Mutations of a minibinder against a DUF3168 domain-containing protein

The target was a DUF3168 domain-containing protein from a marine sediment metagenome.

Target sequence: MNPPQKDIAEILVDQGSLSLIIGTNLFHTRMPDSPVDLVCIFDNPGAAPLLSYDKATSDYYFSSVSVQVRNTSYASAYSQLFAIFEFLHGESGIVEAGTLYMLIKALDDPRLLHYDENDNPVLLVNFEVQRRDN

Starting binder sequence: SEEEEKQRYVEQVLNASSLEELREVFRQVRDRAYELKKQGYYAFEFAEQLAQDKEKLERIKQLAEKEPEKFKELMDDPFFEIVFINAFYLLAR

Predicted complex (target, then binder):
Amino acid sequence: MNPPQKDIAEILVDQGSLSLIIGTNLFHTRMPDSPVDLVCIFDNPGAAPLLSYDKATSDYYFSSVSVQVRNTSYASAYSQLFAIFEFLHGESGIVEAGTLYMLIKALDDPRLLHYDENDNPVLLVNFEVQRRDN
Amino acid sequence: SEEEEKQRYVEQVLNASSLEELREVFRQVRDRAYELKKQGYYAFEFAEQLAQDKEKLERIKQLAEKEPEKFKELMDDPFFEIVFINAFYLLAR
Repeated sequence: MNPPQKDIAEILVDQGSLSLIIGTNLFHTRMPDSPVDLVCIFDNPGAAPLLSYDKATSDYYFSSVSVQVRNTSYASAYSQLFAIFEFLHGESGIVEAGTLYMLIKALDDPRLLHYDENDNPVLLVNFEVQRRDN
Repeated sequence: SEEEEKQRYVEQVLNASSLEELREVFRQVRDRAYELKKQGYYAFEFAEQLAQDKEKLERIKQLAEKEPEKFKELMDDPFFEIVFINAFYLLAR
């Protein structure tokens, strides 16, 4: 089972309307210094797993990710983050790399996290991702 | 209304006396939810309402524990799976 931020990044790549490409404008786990305009997915603290009734059945994981957008413009960052939020919130039944993402749900609204050392805004939204081995 | 319909289904699930009755009610709920955008989120909202009555939800969990193979067959349905993993998760809190 991959870290959830890796799988969410791949799910975002598959949504062609977002125009995200890992290594170009989409990253996960660590936010690089460049490019200025990027999306980065981080792991968050999740909830404890729910044990299955059967040893042969996967446990259920209530993992969490943070989706962050850095941009030179607050308005551009917000527009991009809101598009990602609209795509992910409420999605269900996605299989990525052998993991079933049963439900992806937002934990909050898109908002400002901070301005970086170069006065570029960084915005975020947090998601719960409910998953099991497929 | 749509909300009144959902609450009626929640009551039917909480009052089910067998896994067979539970399956029949859930078939109806699933068919209704299939007409909606983001049906997985509807399943989550349904689970939240089930968890408001922890005593009755615990009885449903006990039905599942008495007949685990039958319950596992119900969990093959993605809608049922989302409802019950969330309901049981909320029950445990």

All structures and binding outcomes below came from prediction, and none was measured.

The first mutant changed Lys38, in a binder loop, to Arg, and ranked far worse than the starting design, which remained the baseline. The lysine had hydrogen-bonded to the backbone of target Glu86, Phe87 and His89, rested against Gly90 and formed a salt bridge with Glu91. Arginine kept only the His89 bond. Positive charge alone was apparently insufficient, perhaps because a compact ammonium group fits among these backbone atoms better than a broad, flat guanidinium.

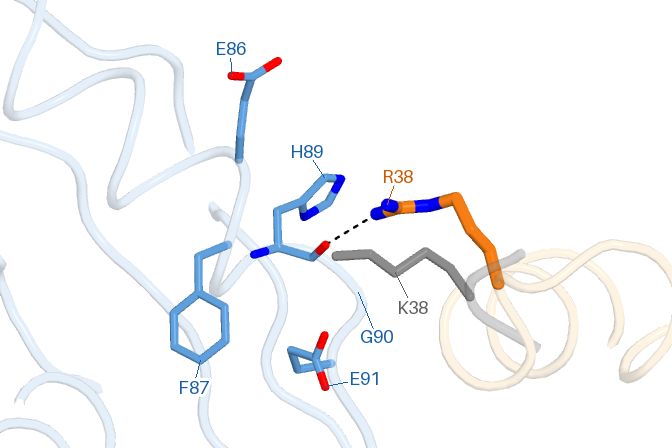
Binder Lys38 to Arg near target Glu86, Phe87, His89 and Glu91, with the old side chain gray, the new one orange and target residues blue. The close-ups each come from a single predicted structure, whose polar contacts are dashed; the text follows the consensus of the predictions, so the two can differ.

Mutation of Phe44 to Leu, in binder helix 3, was predicted to be strongly deleterious. The phenyl ring had lain against Leu103 and Lys105 on a target strand, and the mutant could not be placed reliably on the target. The smaller, branched leucine probably could not cover this surface as a flat ring did.

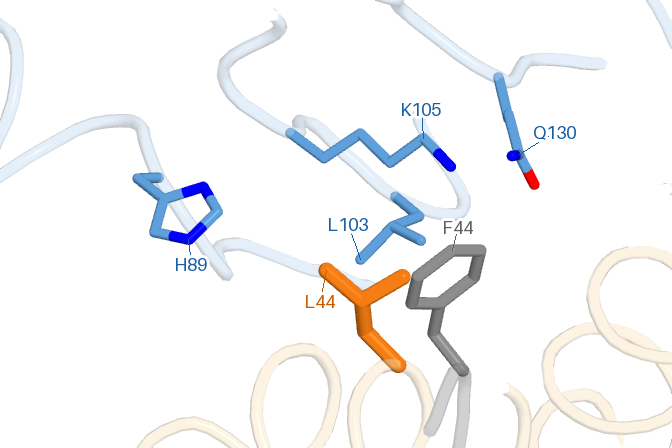
Binder Phe44 to Leu beside target Leu103 and Lys105.

The next mutant combined Asn86 to Val and Phe88 to Glu in binder helix 6 with Arg93 to Ile at the C-terminus. Computed binding went down sharply, and the binding geometry became uncertain. Of the original residues, only Asn86 had a stable contact, a hydrogen bond to target Gln130 that a valine side chain cannot make. Its loss may have contributed, but the three effects were not separable.

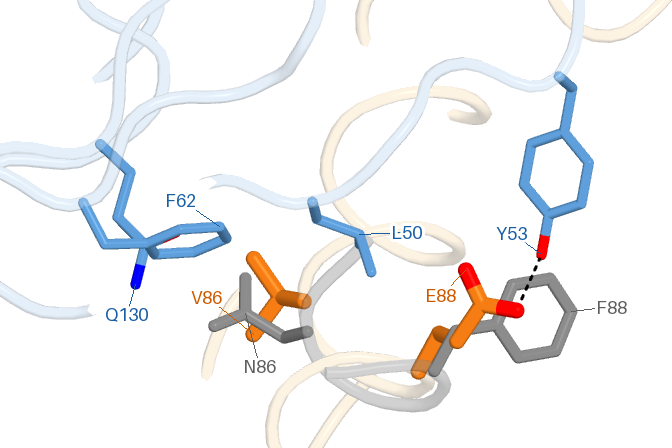
Binder Asn86 to Val and Phe88 to Glu, with target Leu50, Tyr53, Phe62 and Gln130.

Mutation of Ala64 to Leu, in binder helix 4, was predicted to be beneficial and was carried into the baseline. Neither residue made a consistent contact with the target, so the interface did not explain the gain. Better packing within the binder was one possibility.

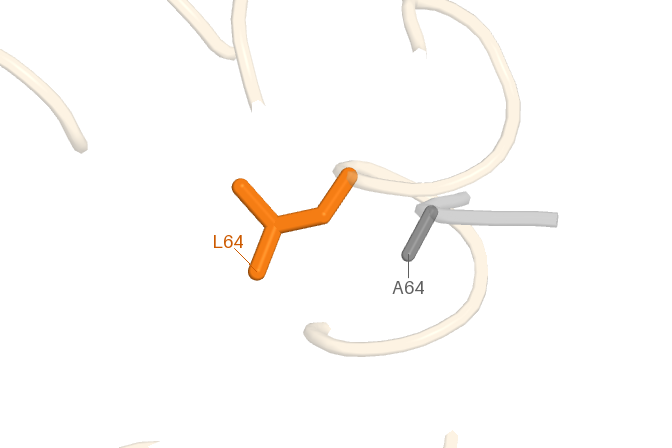
Binder Ala64 to Leu, with no target residue near enough to draw.

A mutant carrying Tyr41 to Trp in binder helix 3, with Glu81 to Arg and Ile82 to Val in helix 6, ranked far worse and gave no dependable model of the complex. Tyr41 had touched target His89, Gly90 and Lys105, and Ile82 had touched target Met102. Glu81 had lain against target Tyr60, Met102 and Arg132, making a hydrogen bond to the tyrosine and a salt bridge to the arginine. Reversing its charge plausibly introduced repulsion, although the two size changes could also have mattered.

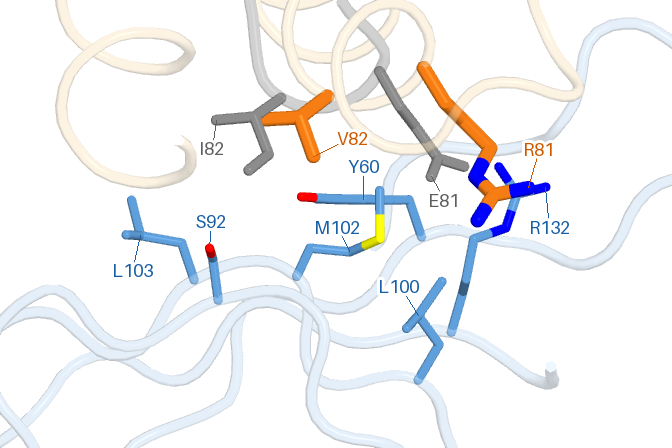
Binder Glu81 to Arg and Ile82 to Val, with target Tyr60, Met102 and Arg132.

Shortening Ile85 to Val, in binder helix 6, was predicted to be neutral, and the baseline kept isoleucine. Both side chains contacted target Tyr60 and Phe62, with isoleucine also reaching Leu50 and valine instead meeting Met102. This hydrophobic patch seemed to accept either branched residue.

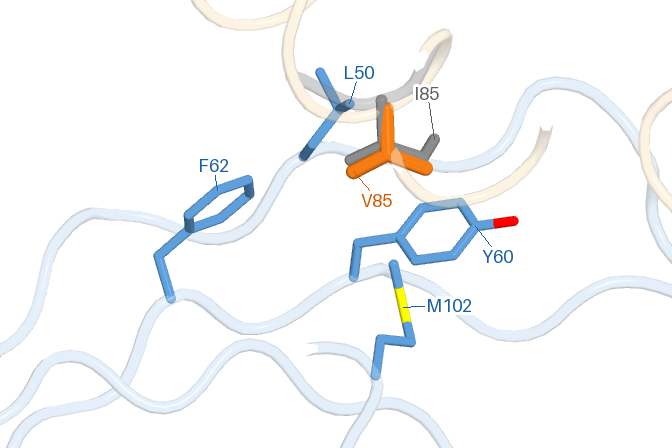
Binder Ile85 to Val among target Leu50, Tyr60, Phe62 and Met102.

When the binder mutations Phe44 to Leu, Glu81 to Ala and Ile85 to Leu were made together, computed binding went down steeply. No reliable bound arrangement emerged. The mutation at position 44 had already been damaging alone, and alanine could not reproduce the polar bonds from Glu81 to target Tyr60 and Arg132. The result therefore said little about leucine at position 85.

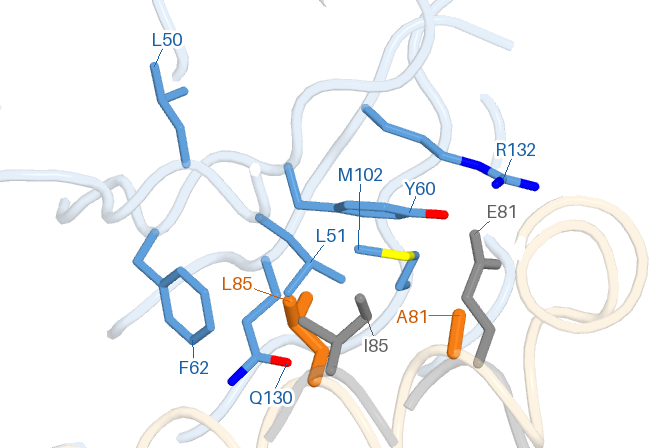
Binder Ile85 to Leu and Glu81 to Ala, with target Tyr60, Phe62, Met102 and Arg132.

The combination of Gly40 to Leu, Lys72 to Leu and Tyr89 to Glu, in binder helices 3, 5 and 6 respectively, was predicted to be strongly deleterious and left the binder's placement unresolved. Gly40 had only grazed target Ser92 and Leu103, where a larger residue might be crowded. Lys72 had formed a salt bridge with target Asp54, which leucine cannot do. Tyr89 had rested on target Phe62, an unlikely partner for a carboxylate. Any of these changes could have contributed.

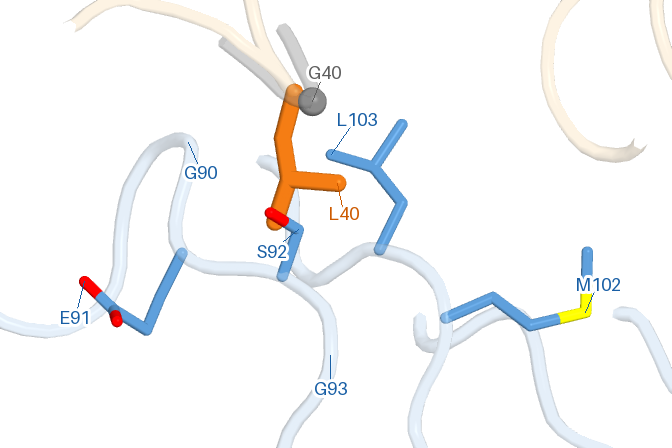
Binder Gly40 to Leu, laid onto the earlier design's pose, near target Gly90, Ser92 and Leu103.

Another mutant joined Leu36 to Phe, in a binder loop, with Gln39 to Pro and Phe44 to Tyr in helix 3. It ranked better and became the baseline. Tyr44 preserved the ring contacts with target Leu103 and Lys105, consistent with an aromatic preference there, while positions 36 and 39 had no stable target contacts before or after. Proline may have steadied the start of the helix, but the contacts did not identify the source of the gain.

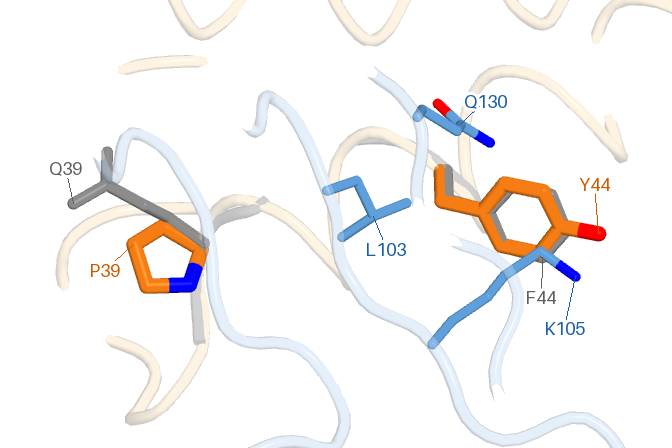
Binder Phe44 to Tyr and Gln39 to Pro, with target Leu103, Lys105 and Gln130.

Changing Phe71 to Tyr, in binder helix 5, left computed binding about the same, and the mutation was not retained. The tyrosine lay against target Tyr53, whereas phenylalanine had no persistent contact in this baseline. An added aromatic contact thus did not guarantee a better rank.

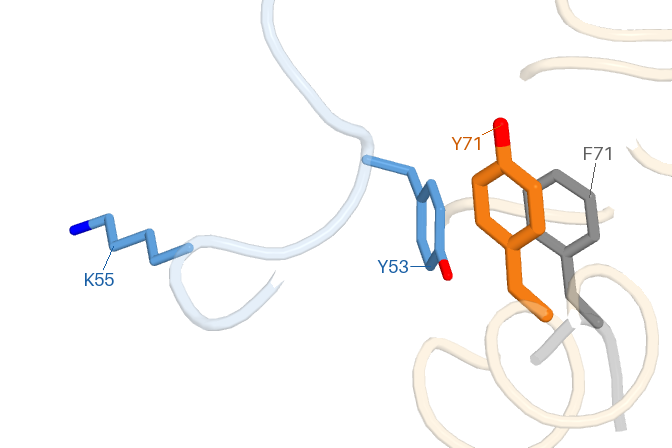
Binder Phe71 to Tyr near target Tyr53 and Lys55.

Pro78 to Leu and Ile85 to Val in binder helix 6, together with Arg93 to Gln at the C-terminus, were predicted to be beneficial, and all three entered the baseline. Unlike the proline, Leu78 engaged the target, at Gly93 and Met102. Val85 kept contact with target Tyr60, Phe62 and Met102 but gave up Leu50, and binder position 93 still had no regular partner. Because Val85 had been neutral alone in an earlier baseline, the added hydrophobic packing of Leu78 was a plausible explanation, though no mutant isolated it.

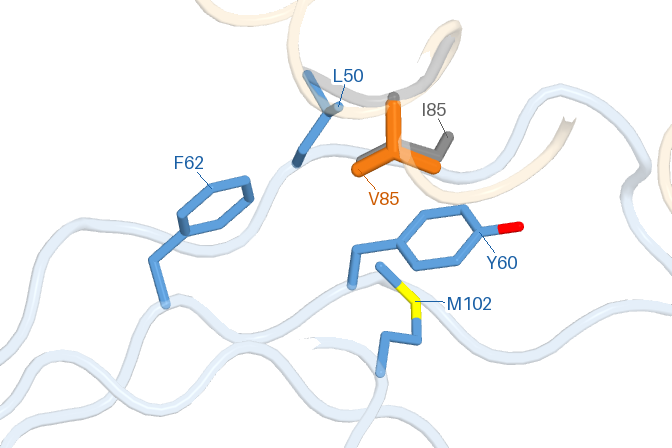
Binder Ile85 to Val, with target Leu50, Tyr60, Phe62 and Met102.

The single mutation Lys72 to Glu, in binder helix 5, ranked worse. Lysine had leaned on target Tyr53 and paired with Asp54 in the same target loop, and glutamate did neither, probably because the two acidic groups repelled each other. Farther away, binder Glu81 lost its hydrogen bond to target Tyr60, and binder Val85 lost contact with target Met102.

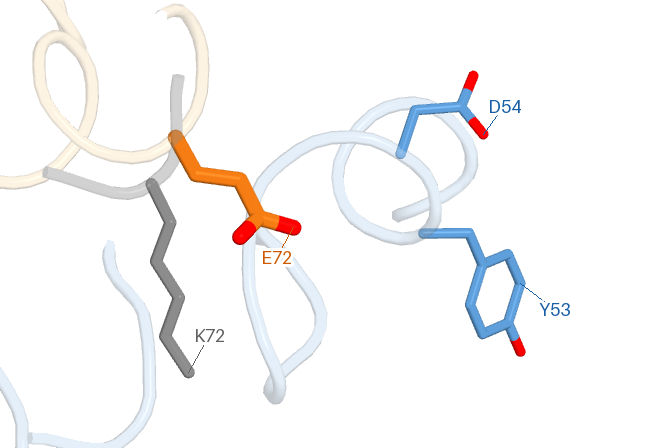
Binder Lys72 to Glu beside target Tyr53 and Asp54.

With Phe71 to Trp and Lys72 to Gln in binder helix 5, plus Ile82 to Tyr in helix 6, computed binding went down sharply. Trp71 still met target Tyr53, but Gln72 lost that contact and the salt bridge, only brushing Asp54. Tyr82 stayed on target Met102 and added a hydrogen bond to the backbone of Gly93. Meanwhile, binder Leu78, Glu81 and Val85 lost their packing against target Gly93, Met102 and Phe62, respectively. The bulkier residue at position 82 may have displaced its neighbors, compounding the loss of the charge pair.

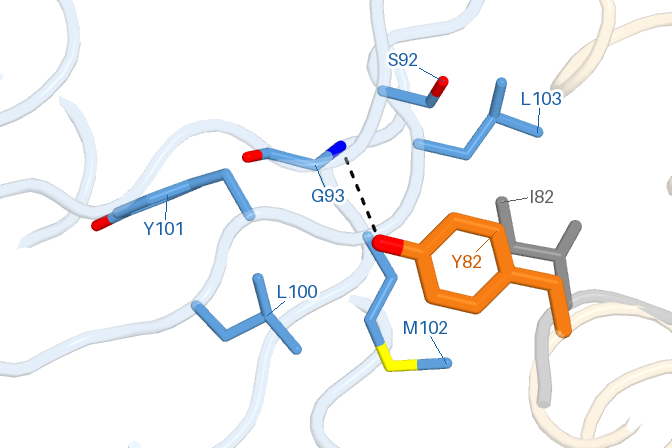
Binder Ile82 to Tyr, with target Ser92, Gly93 and Met102.

The mutations Glu2 to Arg, Lys66 to Glu and Phe84 to Leu, in binder helices 1, 4 and 6, were jointly predicted to be neutral and were not kept. None of these positions engaged the target consistently in either form, which probably explained why even charge reversals were tolerated.

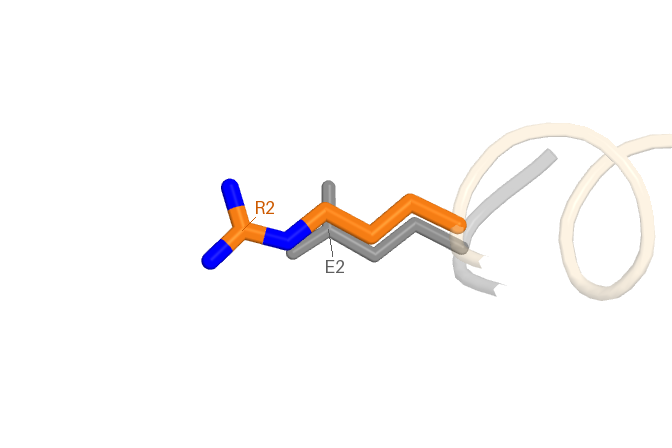
Binder Glu2 to Arg, with no target residue close enough to be shown.

A mutant with Lys38 to His in the binder loop, Tyr41 to His in helix 3 and Ile82 to Trp in helix 6 ranked far worse. His38 touched target Gly90 and bonded to its backbone, but lacked the lysine's bonds to Phe87 and His89 and its salt bridge with Glu91. His41 made only marginal contact with target Leu103 and Lys105. Trp82 lay against target Ser92 and Met102 and bonded to the Met102 backbone, while binder Leu78 again lost target Gly93. The new interactions apparently could not compensate for those removed.

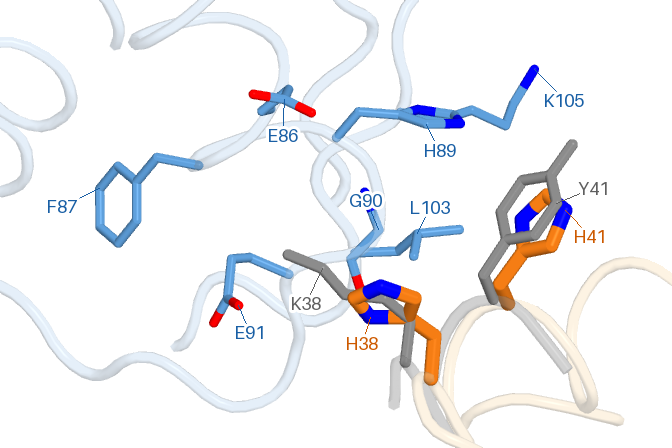
Binder Lys38 to His and Tyr41 to His, with target His89, Gly90, Glu91 and Lys105.

Lys38 to Thr in the binder loop, combined with Glu81 to Met and Tyr89 to Phe in helix 6, was predicted to be deleterious. Thr38 retained only the contact with target Gly90. Met81 lay against target Tyr60, Leu100 and Met102, without the former hydrogen bond or the salt bridge to Arg132. Phe89 kept target Phe62 and added Ala47, while binder Val85 lost target Met102. Extra nonpolar contact seemed an inadequate substitute for the polar bonds. The contacts did not explain why the penalty was milder than that of arginine alone at position 38, although the baselines differed.

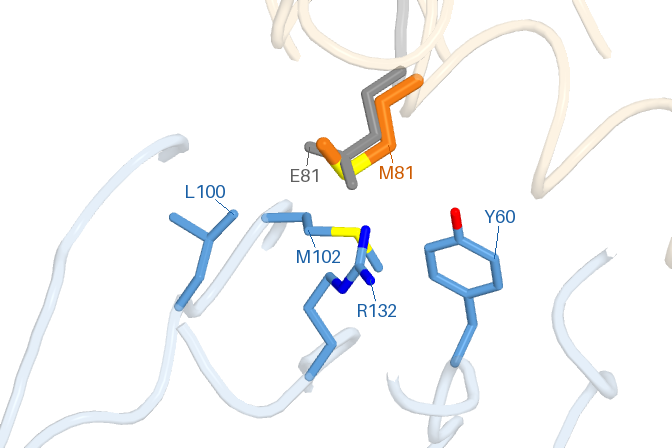
Binder Glu81 to Met among target Tyr60, Leu100, Met102 and Arg132.

The best design overall carried Leu36 to Phe, Gln39 to Pro, Phe44 to Tyr, Ala64 to Leu, Pro78 to Leu, Ile85 to Val and Arg93 to Gln. It ranked far better than the starting design, and its interface was predicted with confidence.

Final binder sequence: SEEEEKQRYVEQVLNASSLEELREVFRQVRDRAYEFKKPGYYAYEFAEQLAQDKEKLERIKQLLEKEPEKFKELMDDLFFEIVFVNAFYLLAQ

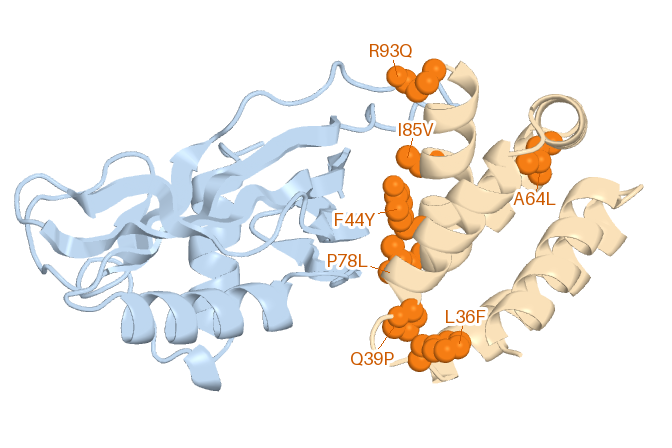
The whole final complex, with the target pale blue, the binder pale orange and side chains that differ from the start as orange spheres.

The predictions favored a binder that covered the target's exposed nonpolar surface with moderately sized aliphatic residues and aromatic rings. Binder Leu78, Ile82 and Val85 gathered around target Met102, with either valine or isoleucine at position 85 covering target Tyr60 and Phe62. Binder Tyr41 and a phenylalanine or tyrosine at position 44 covered the region of target His89, Leu103 and Lys105. Binder Phe71 and Met75 met target Tyr53, and binder Tyr89 met target Phe62.

Around this packing, the predictions favored matched polar groups: lysine at binder position 38 for target Glu91 and the nearby backbone, lysine at 72 for target Asp54, glutamate at 81 for target Tyr60 and Arg132, and asparagine at 86 for target Gln130. The clearest substitutions to avoid were arginine at 38, leucine at 44 and glutamate at 72. Large aromatics at 82, added bulk at 40 and loss of the polar bonds at 81 or 86 also appeared unfavorable, but were examined only alongside other mutations.